# Fitting a nanobody to a DUF3253 protein

A glutamate sits near the end of a helix, its negative charge flanked by a leucine, a threonine and the start of a loop. It marks the site explored here on a DUF3253 domain-containing protein from Fodinicurvata, and the binder is a nanobody of 119 residues. All structures and outcomes below are computed, and none comes from a laboratory measurement.

Target sequence: MSREAPEPEKQNTALSEDGLDPLAETILELLRDAEPGKTITPTDAARTYAATRPEAKKSRELWRRYLPAARQQALFLARRGDITIYRRGVPQDPHAPVKGLIRLGLASPQS

Starting nanobody: QVKLEESGGGLVQAGRSLRLSCAASEHLSRHALTGWFRQAPGKERESVAVIFRSGRRMSYADSVKGRFTISRDNAKKTLYLQMNSLKPEDTAVYYCAAFRIDSPFTWSWGQGTQVTVSS

The predicted pose of the binder on its target:
């Protein structure tokens, strides 16, 4: 009998002051203090968020459980215009499916 | 590669306060999180408080919320833990730690400082 399905991915039901998911806040925190033009990955966000969780010491792989949510939150932020998703340096349409390795950067202020 | 050195530990009466400091060998601008962990005799090391690089977002263990405050001073390359209303159960070795995310994804640890709270 196989039982090794991971527990369901935990979504933080508490929202930040702006109504953002904690993973979205993590993405923005990582980008806001970076050098201009610096990008991060969804893995960076997932690993950082996992490191803040008390249960992190019980599983070194906890960040893997947050990775799908980190990608979802990146899409959400990109659709809002807060960030740009890049693939191989090329900006991606946030309203289309994005597969493969991506990087995230702050969007330029827009009118 | 960052070296972390804690100070400010010692023996203190319950109800009193103590401030821990952690000096970093280099700027912590490359570390997304820094924090304090502790390990009591016979127990596993546990997270006490972590703070994001920006200084605006923090996470605390439930057992210390309202009593402990983490902060960082990037210009001084120093992390602080203000510990108020200390209890005997706060007795532990306290470790400063920094989490780097631009490879490798690892925690760096200090050597620890002993905090002993007497009743």

Residues are numbered sequentially along each chain, without an antibody numbering scheme. That glutamate is the target's Glu29. In the starting model, the nanobody's CDR2 loop lies over it and its neighbours, while CDR1 and CDR3 reach a second target helix that carries Asp44, Arg47, Thr48, Ala51 and Thr52.

Each design mutates the running best, initially the starting nanobody, and is compared with it. Mutations are always in the binder and carry forward only when the design improves.

## Arg56Gly

Could Arg56Gly give the binder a tighter hold on the target?

Prediction: No, a looser hold.

Arg56 in CDR2 lies near the target's Arg32, so glycine should remove a repulsion between positive charges. Yet the mutant has no reliable modelled pose. The contacts don't explain this, though glycine may make the loop too flexible.

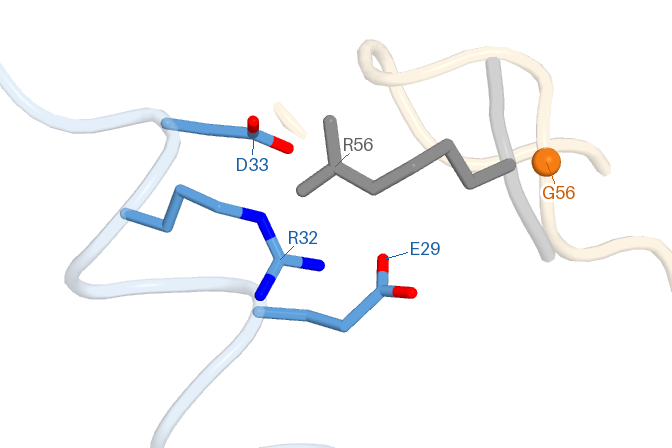
Arg56Gly near target Glu29, Arg32 and Asp33, with the old side chain in gray, the new one in orange and target residues in blue. In every panel, a dashed line is a polar contact in that particular model; the text counts only contacts that most of the models share.

## Leu33Asn and Ile101Ser

What's the verdict on Leu33Asn with Ile101Ser?

Prediction: Unfavourable, with much weaker binding.

Leu33 in CDR1 rests against the target's Thr48, Ala51 and Thr52, and Ile101 in CDR3 against its Leu30. With both replaced, no convincing pose emerges. Smaller, polar side chains probably cover these greasy surfaces poorly, but the blame can't be divided between them.

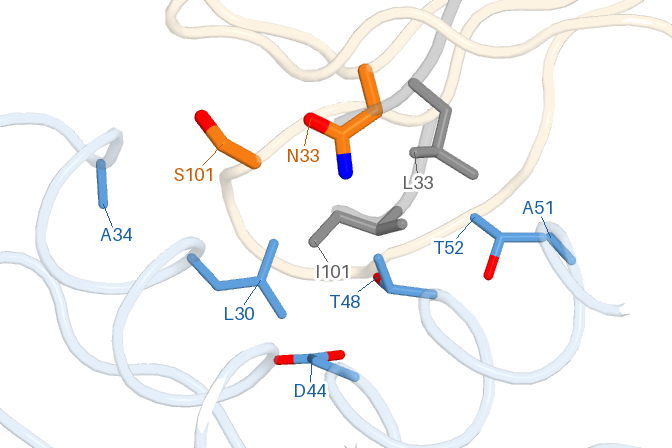
Leu33Asn and Ile101Ser with target Leu30, Thr48, Ala51 and Thr52.

## Ser54Thr

What happens to binding when Ser54Thr is introduced?

Prediction: Binding decreases.

Ser54 in CDR2 hydrogen-bonds to the target's Glu29 and, through its backbone, to Asp33. Threonine keeps the hydroxyl, but the complex becomes uncertain. Its extra methyl group may crowd the site or turn the hydroxyl away.

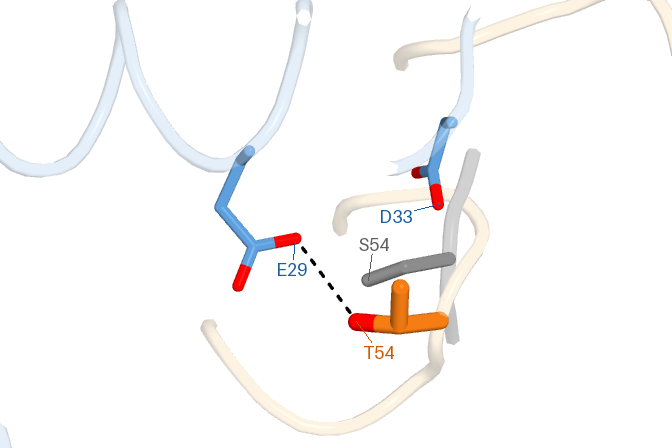
Ser54Thr beside target Glu29 and Asp33.

## Phe99Tyr

Could Phe99Tyr tighten the binder's grip?

Prediction: No, the grip stays similar.

Phe99 in CDR3 lies against the target's Arg47 and Ala51. Tyrosine keeps only the Ala51 contact, and its hydroxyl finds no partner. The ring seems to be tolerated with no net gain, so phenylalanine stays.

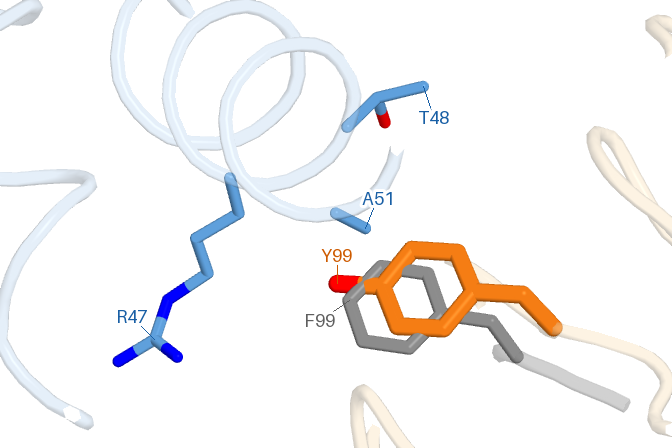
Phe99Tyr with target Arg47, Thr48 and Ala51.

## Trp107Phe

What's the verdict on Trp107Phe?

Prediction: Unfavourable, with weaker binding.

Trp107 in CDR3 covers the target's Ala51, and phenylalanine leaves the binder without a dependable pose. The larger ring may be needed to reach that small side chain, or to support the loop itself.

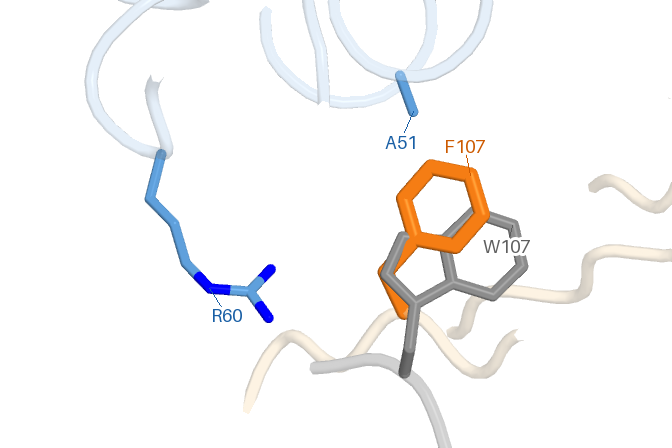
Trp107Phe near target Ala51 and Arg60.

## Phe52Gly and Phe99Tyr

Suppose Phe52Gly and Phe99Tyr go in together. What happens to binding?

Prediction: Binding decreases sharply.

Phe52 in CDR2 spans both target helices, touching Thr26 and Glu29 on one and Thr48 and Thr52 on the other. The double mutant has no clear placement. Since Phe99Tyr alone is about neutral, losing the Phe52 ring is the likely cause.

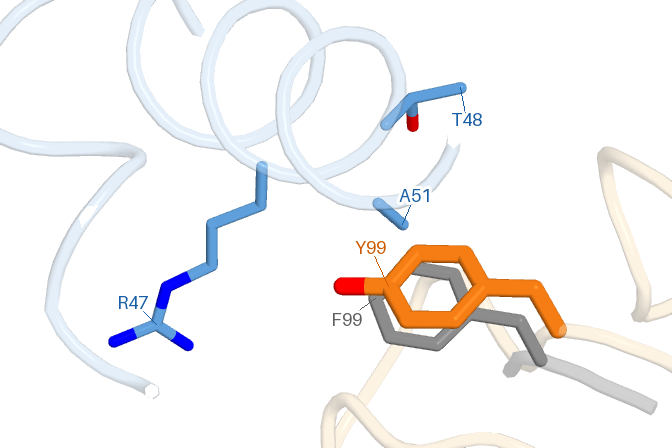
The Phe99Tyr mutation of this pair, with target Arg47, Thr48 and Ala51.

## Val50Leu and Ser54Arg

Could Val50Leu with Ser54Arg give a tighter hold?

Prediction: No, a looser one.

Val50 in CDR2 touches the target's Thr52, and Ser54 bonds to Glu29 and Asp33. Arginine looks like a natural partner for those acidic residues, but no trustworthy pose results. Either enlarged side chain could be too bulky.

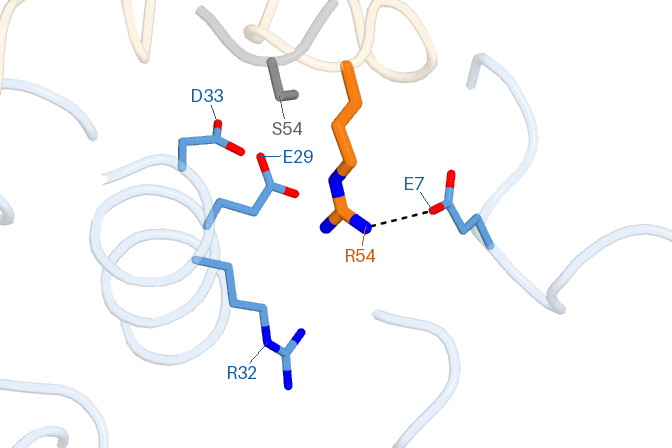
Ser54Arg with target Glu7, Glu29, Arg32 and Asp33.

## Ala32Pro

What's the verdict on Ala32Pro?

Prediction: Favourable, and binding improves greatly.

Ala32 in CDR1 only grazes the target's Leu30 and Thr48. Proline settles against Leu30, the pose shifts, and the binder's Phe99 gains a contact with Thr48. Proline's ring adds nonpolar surface and restricts the backbone, and both may help. This design becomes the running best.

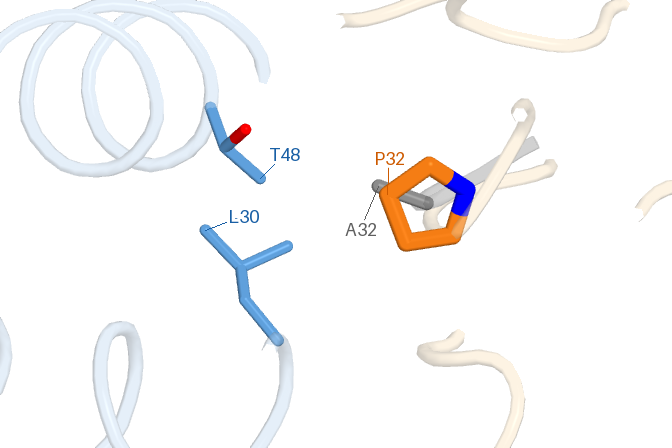
Ala32Pro with target Leu30 and Thr48.

## Arg53Gly

What happens to binding with Arg53Gly?

Prediction: Binding drops steeply.

Arg53 in CDR2 lies along the target's Asp33, which glycine hardly reaches. The mutation removes a long, positive side chain from beside an acidic one, and may also loosen the loop.

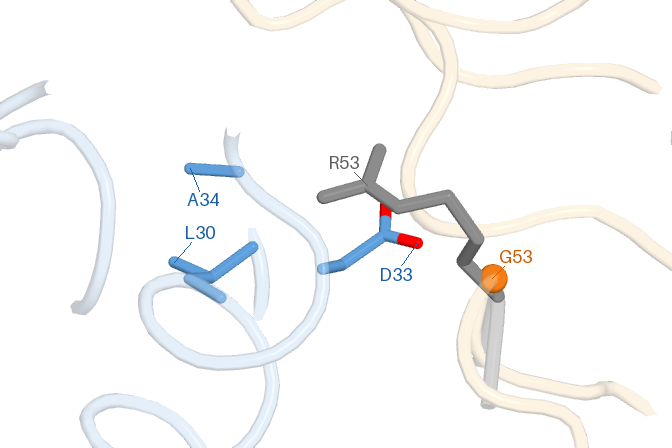
Arg53Gly with target Leu30, Asp33 and Ala34.

## Phe99Met

Could Phe99Met strengthen the binder's hold?

Prediction: No, the hold is far looser.

Phe99 now meets the target's Arg47, Thr48 and Ala51, but methionine keeps only Thr48. The pose shifts: the binder's Ser59 gains contact with Thr52, including a hydrogen bond to its backbone, while the binder's Arg57 leaves Glu25. A flexible chain appears to be a poor substitute for a flat ring here.

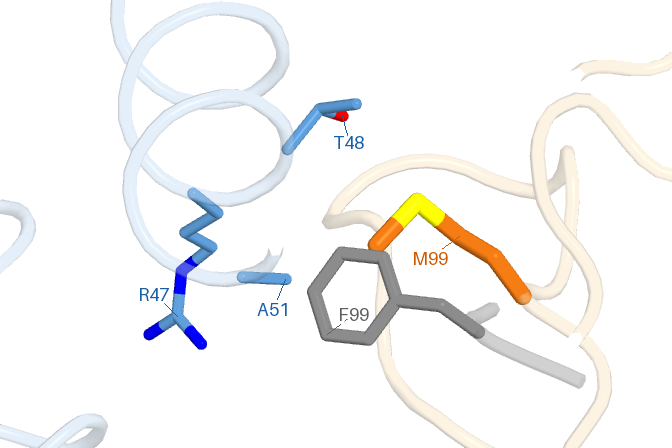
Phe99Met with target Arg47, Thr48 and Ala51.

## Ser54Asn and Ser59Asn

What's the verdict on Ser54Asn with Ser59Asn?

Prediction: Unfavourable, with weaker binding.

Asn54 loses serine's hydrogen bond to the target's Glu29. Asn59, also in CDR2, bonds to the backbone of Thr52, which Ser59 only brushes. The binder's Arg57 gains a hydrogen bond to Thr26 and a salt bridge with Glu29. These gains may not repay the loss at position 54, though neither mutation is tested alone.

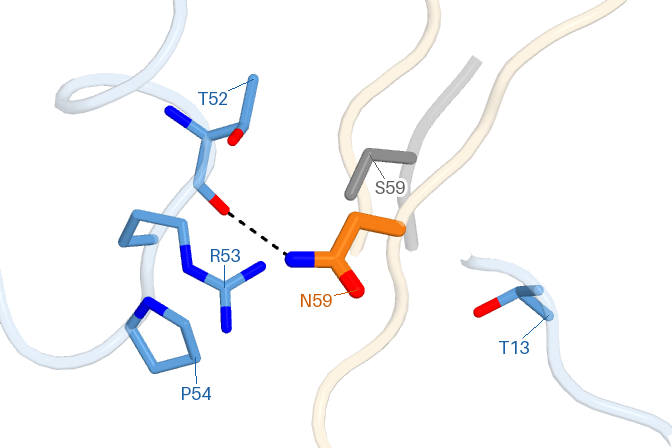
Ser59Asn near target Thr52, Arg53 and Pro54.

## Ser54Trp and Phe105Ile

What happens to binding when Ser54Trp joins Phe105Ile?

Prediction: Binding falls a long way.

Ser54 bonds to the target's Glu29, while Phe105 in CDR3 covers Thr43, Asp44 and Arg47. The mutant finds no credible pose. Tryptophan may overfill one spot and isoleucine underfill the other, and either could be responsible.

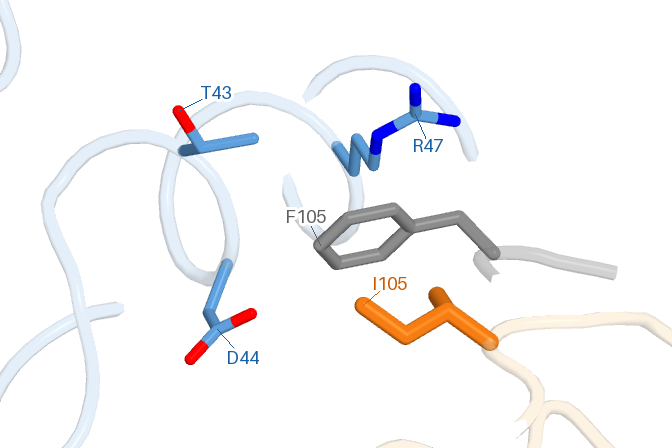
Phe105Ile with target Thr43, Asp44 and Arg47.

## Phe105Tyr

Could Phe105Tyr give the binder a tighter hold?

Prediction: Yes, a tighter hold.

Tyrosine keeps the ring's contacts with the target's Thr43, Asp44 and Arg47 and adds a hydrogen bond to Asp44. A carboxylate is a good acceptor for a tyrosine hydroxyl, which probably explains the gain. Tyr105 joins Pro32 in the running best.

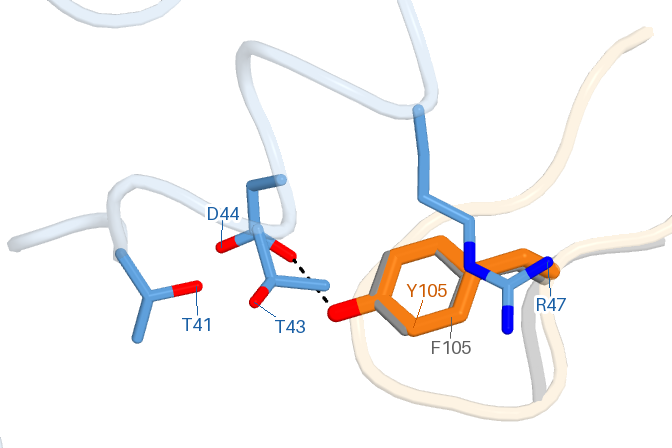
Phe105Tyr with target Thr41, Thr43, Asp44 and Arg47.

## Val50Ile and Phe52Leu

What's the verdict on Val50Ile with Phe52Leu?

Prediction: Unfavourable, with far weaker binding.

Ile50 touches the target's Thr52 just as valine does. Leu52 keeps Glu29 but loses Thr26, Thr48 and Thr52, and the binder's Arg57 slips off Glu29. The contacts point toward position 52, although the two mutations aren't separated.

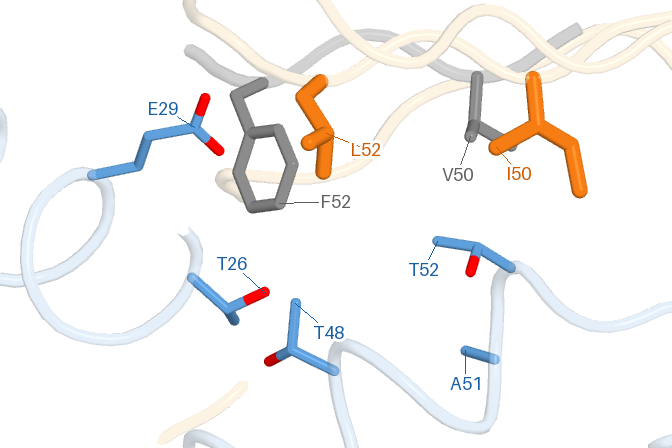
Val50Ile and Phe52Leu with target Thr26, Glu29, Thr48 and Thr52.

## Ser54Tyr

Suppose Ser54Tyr is introduced. What happens to binding?

Prediction: Binding decreases greatly.

Tyrosine leans on the target's Asp33 but gives up serine's hydrogen bonds to Glu29 and Asp33. A new salt bridge between the binder's Glu44 and the target's Lys57 doesn't compensate. The ring probably carries its hydroxyl too far out to stand in for serine's.

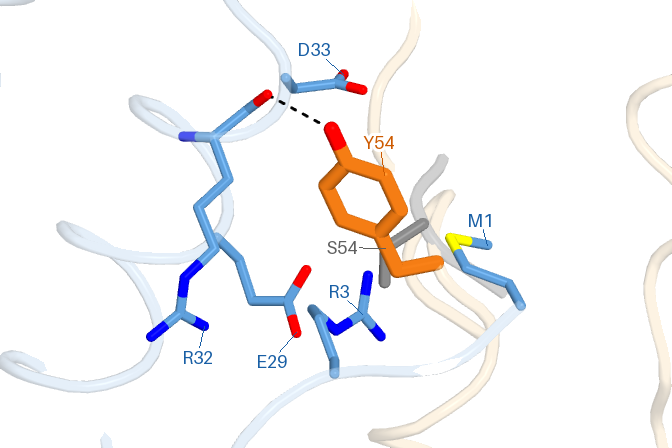
Ser54Tyr with target Glu29, Arg32 and Asp33.

## Phe52Ile

Could Phe52Ile firm up the binder's grip?

Prediction: No, the grip is much looser.

Of phenylalanine's contacts on the two target helices, isoleucine keeps only Glu29. The binder's Leu33 also loses Thr48, and Ser54 loses its bond to Glu29. Being hydrophobic is apparently not enough: the ring seems to bridge the helices and keep its neighbours in place.

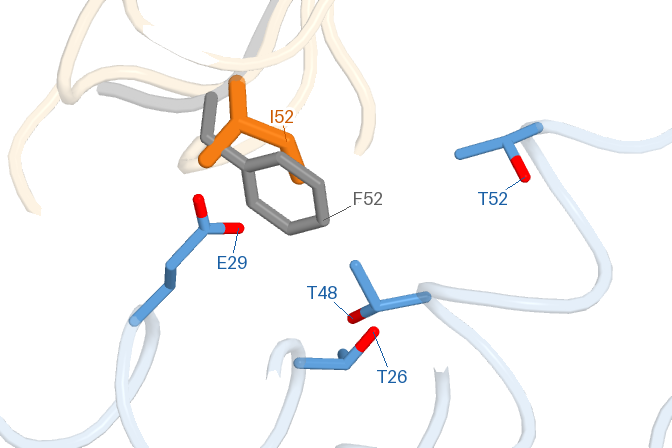
Phe52Ile with target Thr26, Glu29, Thr48 and Thr52.

## Leu33Thr and Phe52Gln

What's the verdict on Leu33Thr with Phe52Gln?

Prediction: Unfavourable, and binding weakens severely.

Leu33 and Phe52 share the surface around the target's Thr48 and Thr52. With polar residues at both positions, the model yields no firm pose. This fits a need for nonpolar bulk, without showing how much each mutation costs.

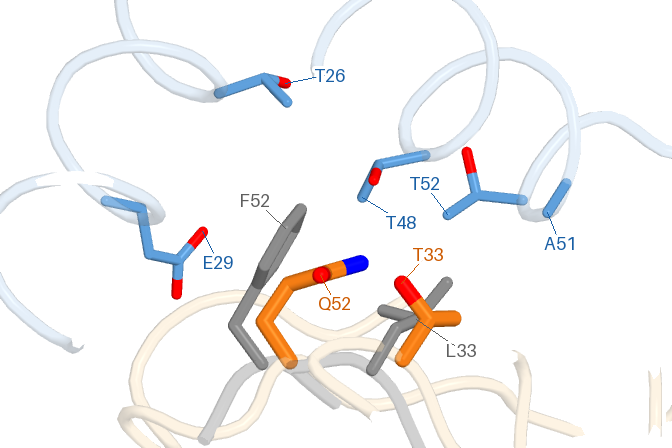
Leu33Thr and Phe52Gln with target Thr26, Glu29, Thr48, Ala51 and Thr52.

## Phe99Trp and Asp102Glu

What happens to binding with Phe99Trp and Asp102Glu?

Prediction: Binding increases.

Trp99 keeps the contacts with the target's Arg47, Thr48 and Ala51 and adds a hydrogen bond to Thr48. Nearby in CDR3, Asp102 scarcely meets the target's Asp44, whereas the longer Glu102 forms a salt bridge with Lys38. The binder's Arg53 gains hydrogen bonds to the backbone of Glu29, Leu30 and Arg32, though Leu33 loses Ala51. Either mutation or both could supply the gain, and both enter the running best.

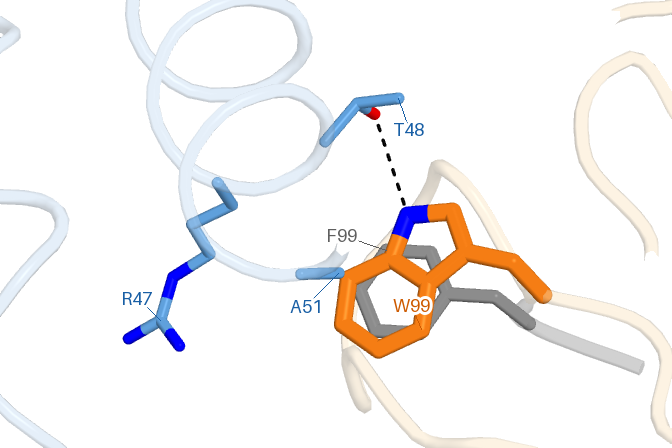
Phe99Trp with target Arg47, Thr48 and Ala51.

## Ser54Ala

Could Ser54Ala give the binder a tighter hold?

Prediction: No, a looser hold.

Alanine is serine without the hydroxyl, so the hydrogen bond to the target's Glu29 disappears and little contact remains. Crowding is unlikely with so small a residue, which suggests that the bond itself matters.

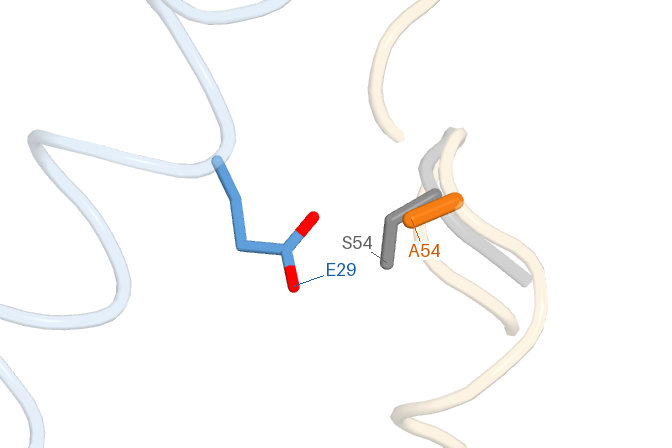
Ser54Ala beside target Glu29.

## What this target wants

The best design overall carries Ala32Pro, Phe99Trp, Asp102Glu and Phe105Tyr. It has a confidently modelled interface and is predicted to bind far better than the starting nanobody.

Final sequence: QVKLEESGGGLVQAGRSLRLSCAASEHLSRHPLTGWFRQAPGKERESVAVIFRSGRRMSYADSVKGRFTISRDNAKKTLYLQMNSLKPEDTAVYYCAAWRIESPYTWSWGQGTQVTVSS

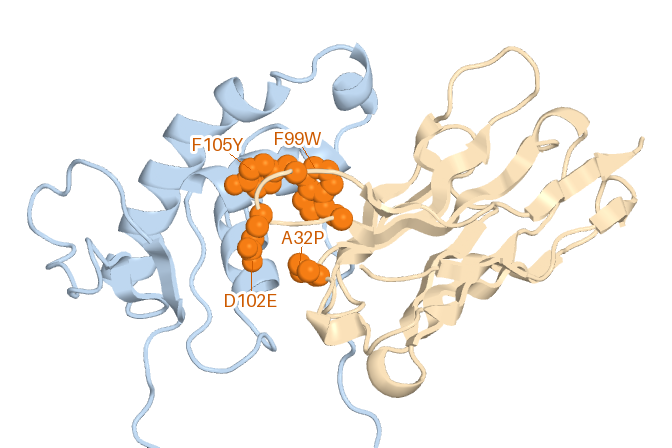
The final complex, with the target in pale blue, the binder in pale orange and side chains that differ from the start as orange spheres.

The predictions favor a nonpolar, aromatic centre. The binder's Phe52 bridges the two target helices, with Leu33 and Val50 alongside it, and Pro32 rests on the target's Leu30. Along the helix from Thr43 to Ala51, they favor large rings at binder positions 99, 105 and 107, with a hydrogen-bond donor where a partner is in reach: Trp99 for Thr48 and Tyr105 for Asp44.

Around that centre, the models favor precisely placed polar groups. Binder position 54 suits serine, small and able to bond to the target's Glu29. Arg53 reaches the target backbone at the end of that helix, Arg57 pairs with Glu25 and bonds to Thr26, and Glu102 meets Lys38, though its separate contribution is untested.

The predictions argue against replacing the rings at 52 and 99 with nonaromatic side chains, shrinking Trp107, putting glycine at 53 or 56, or swapping Ser54 for something bulkier or lacking its hydroxyl. Polar replacements at 33 and 101 also look risky, although they appear only in paired mutations.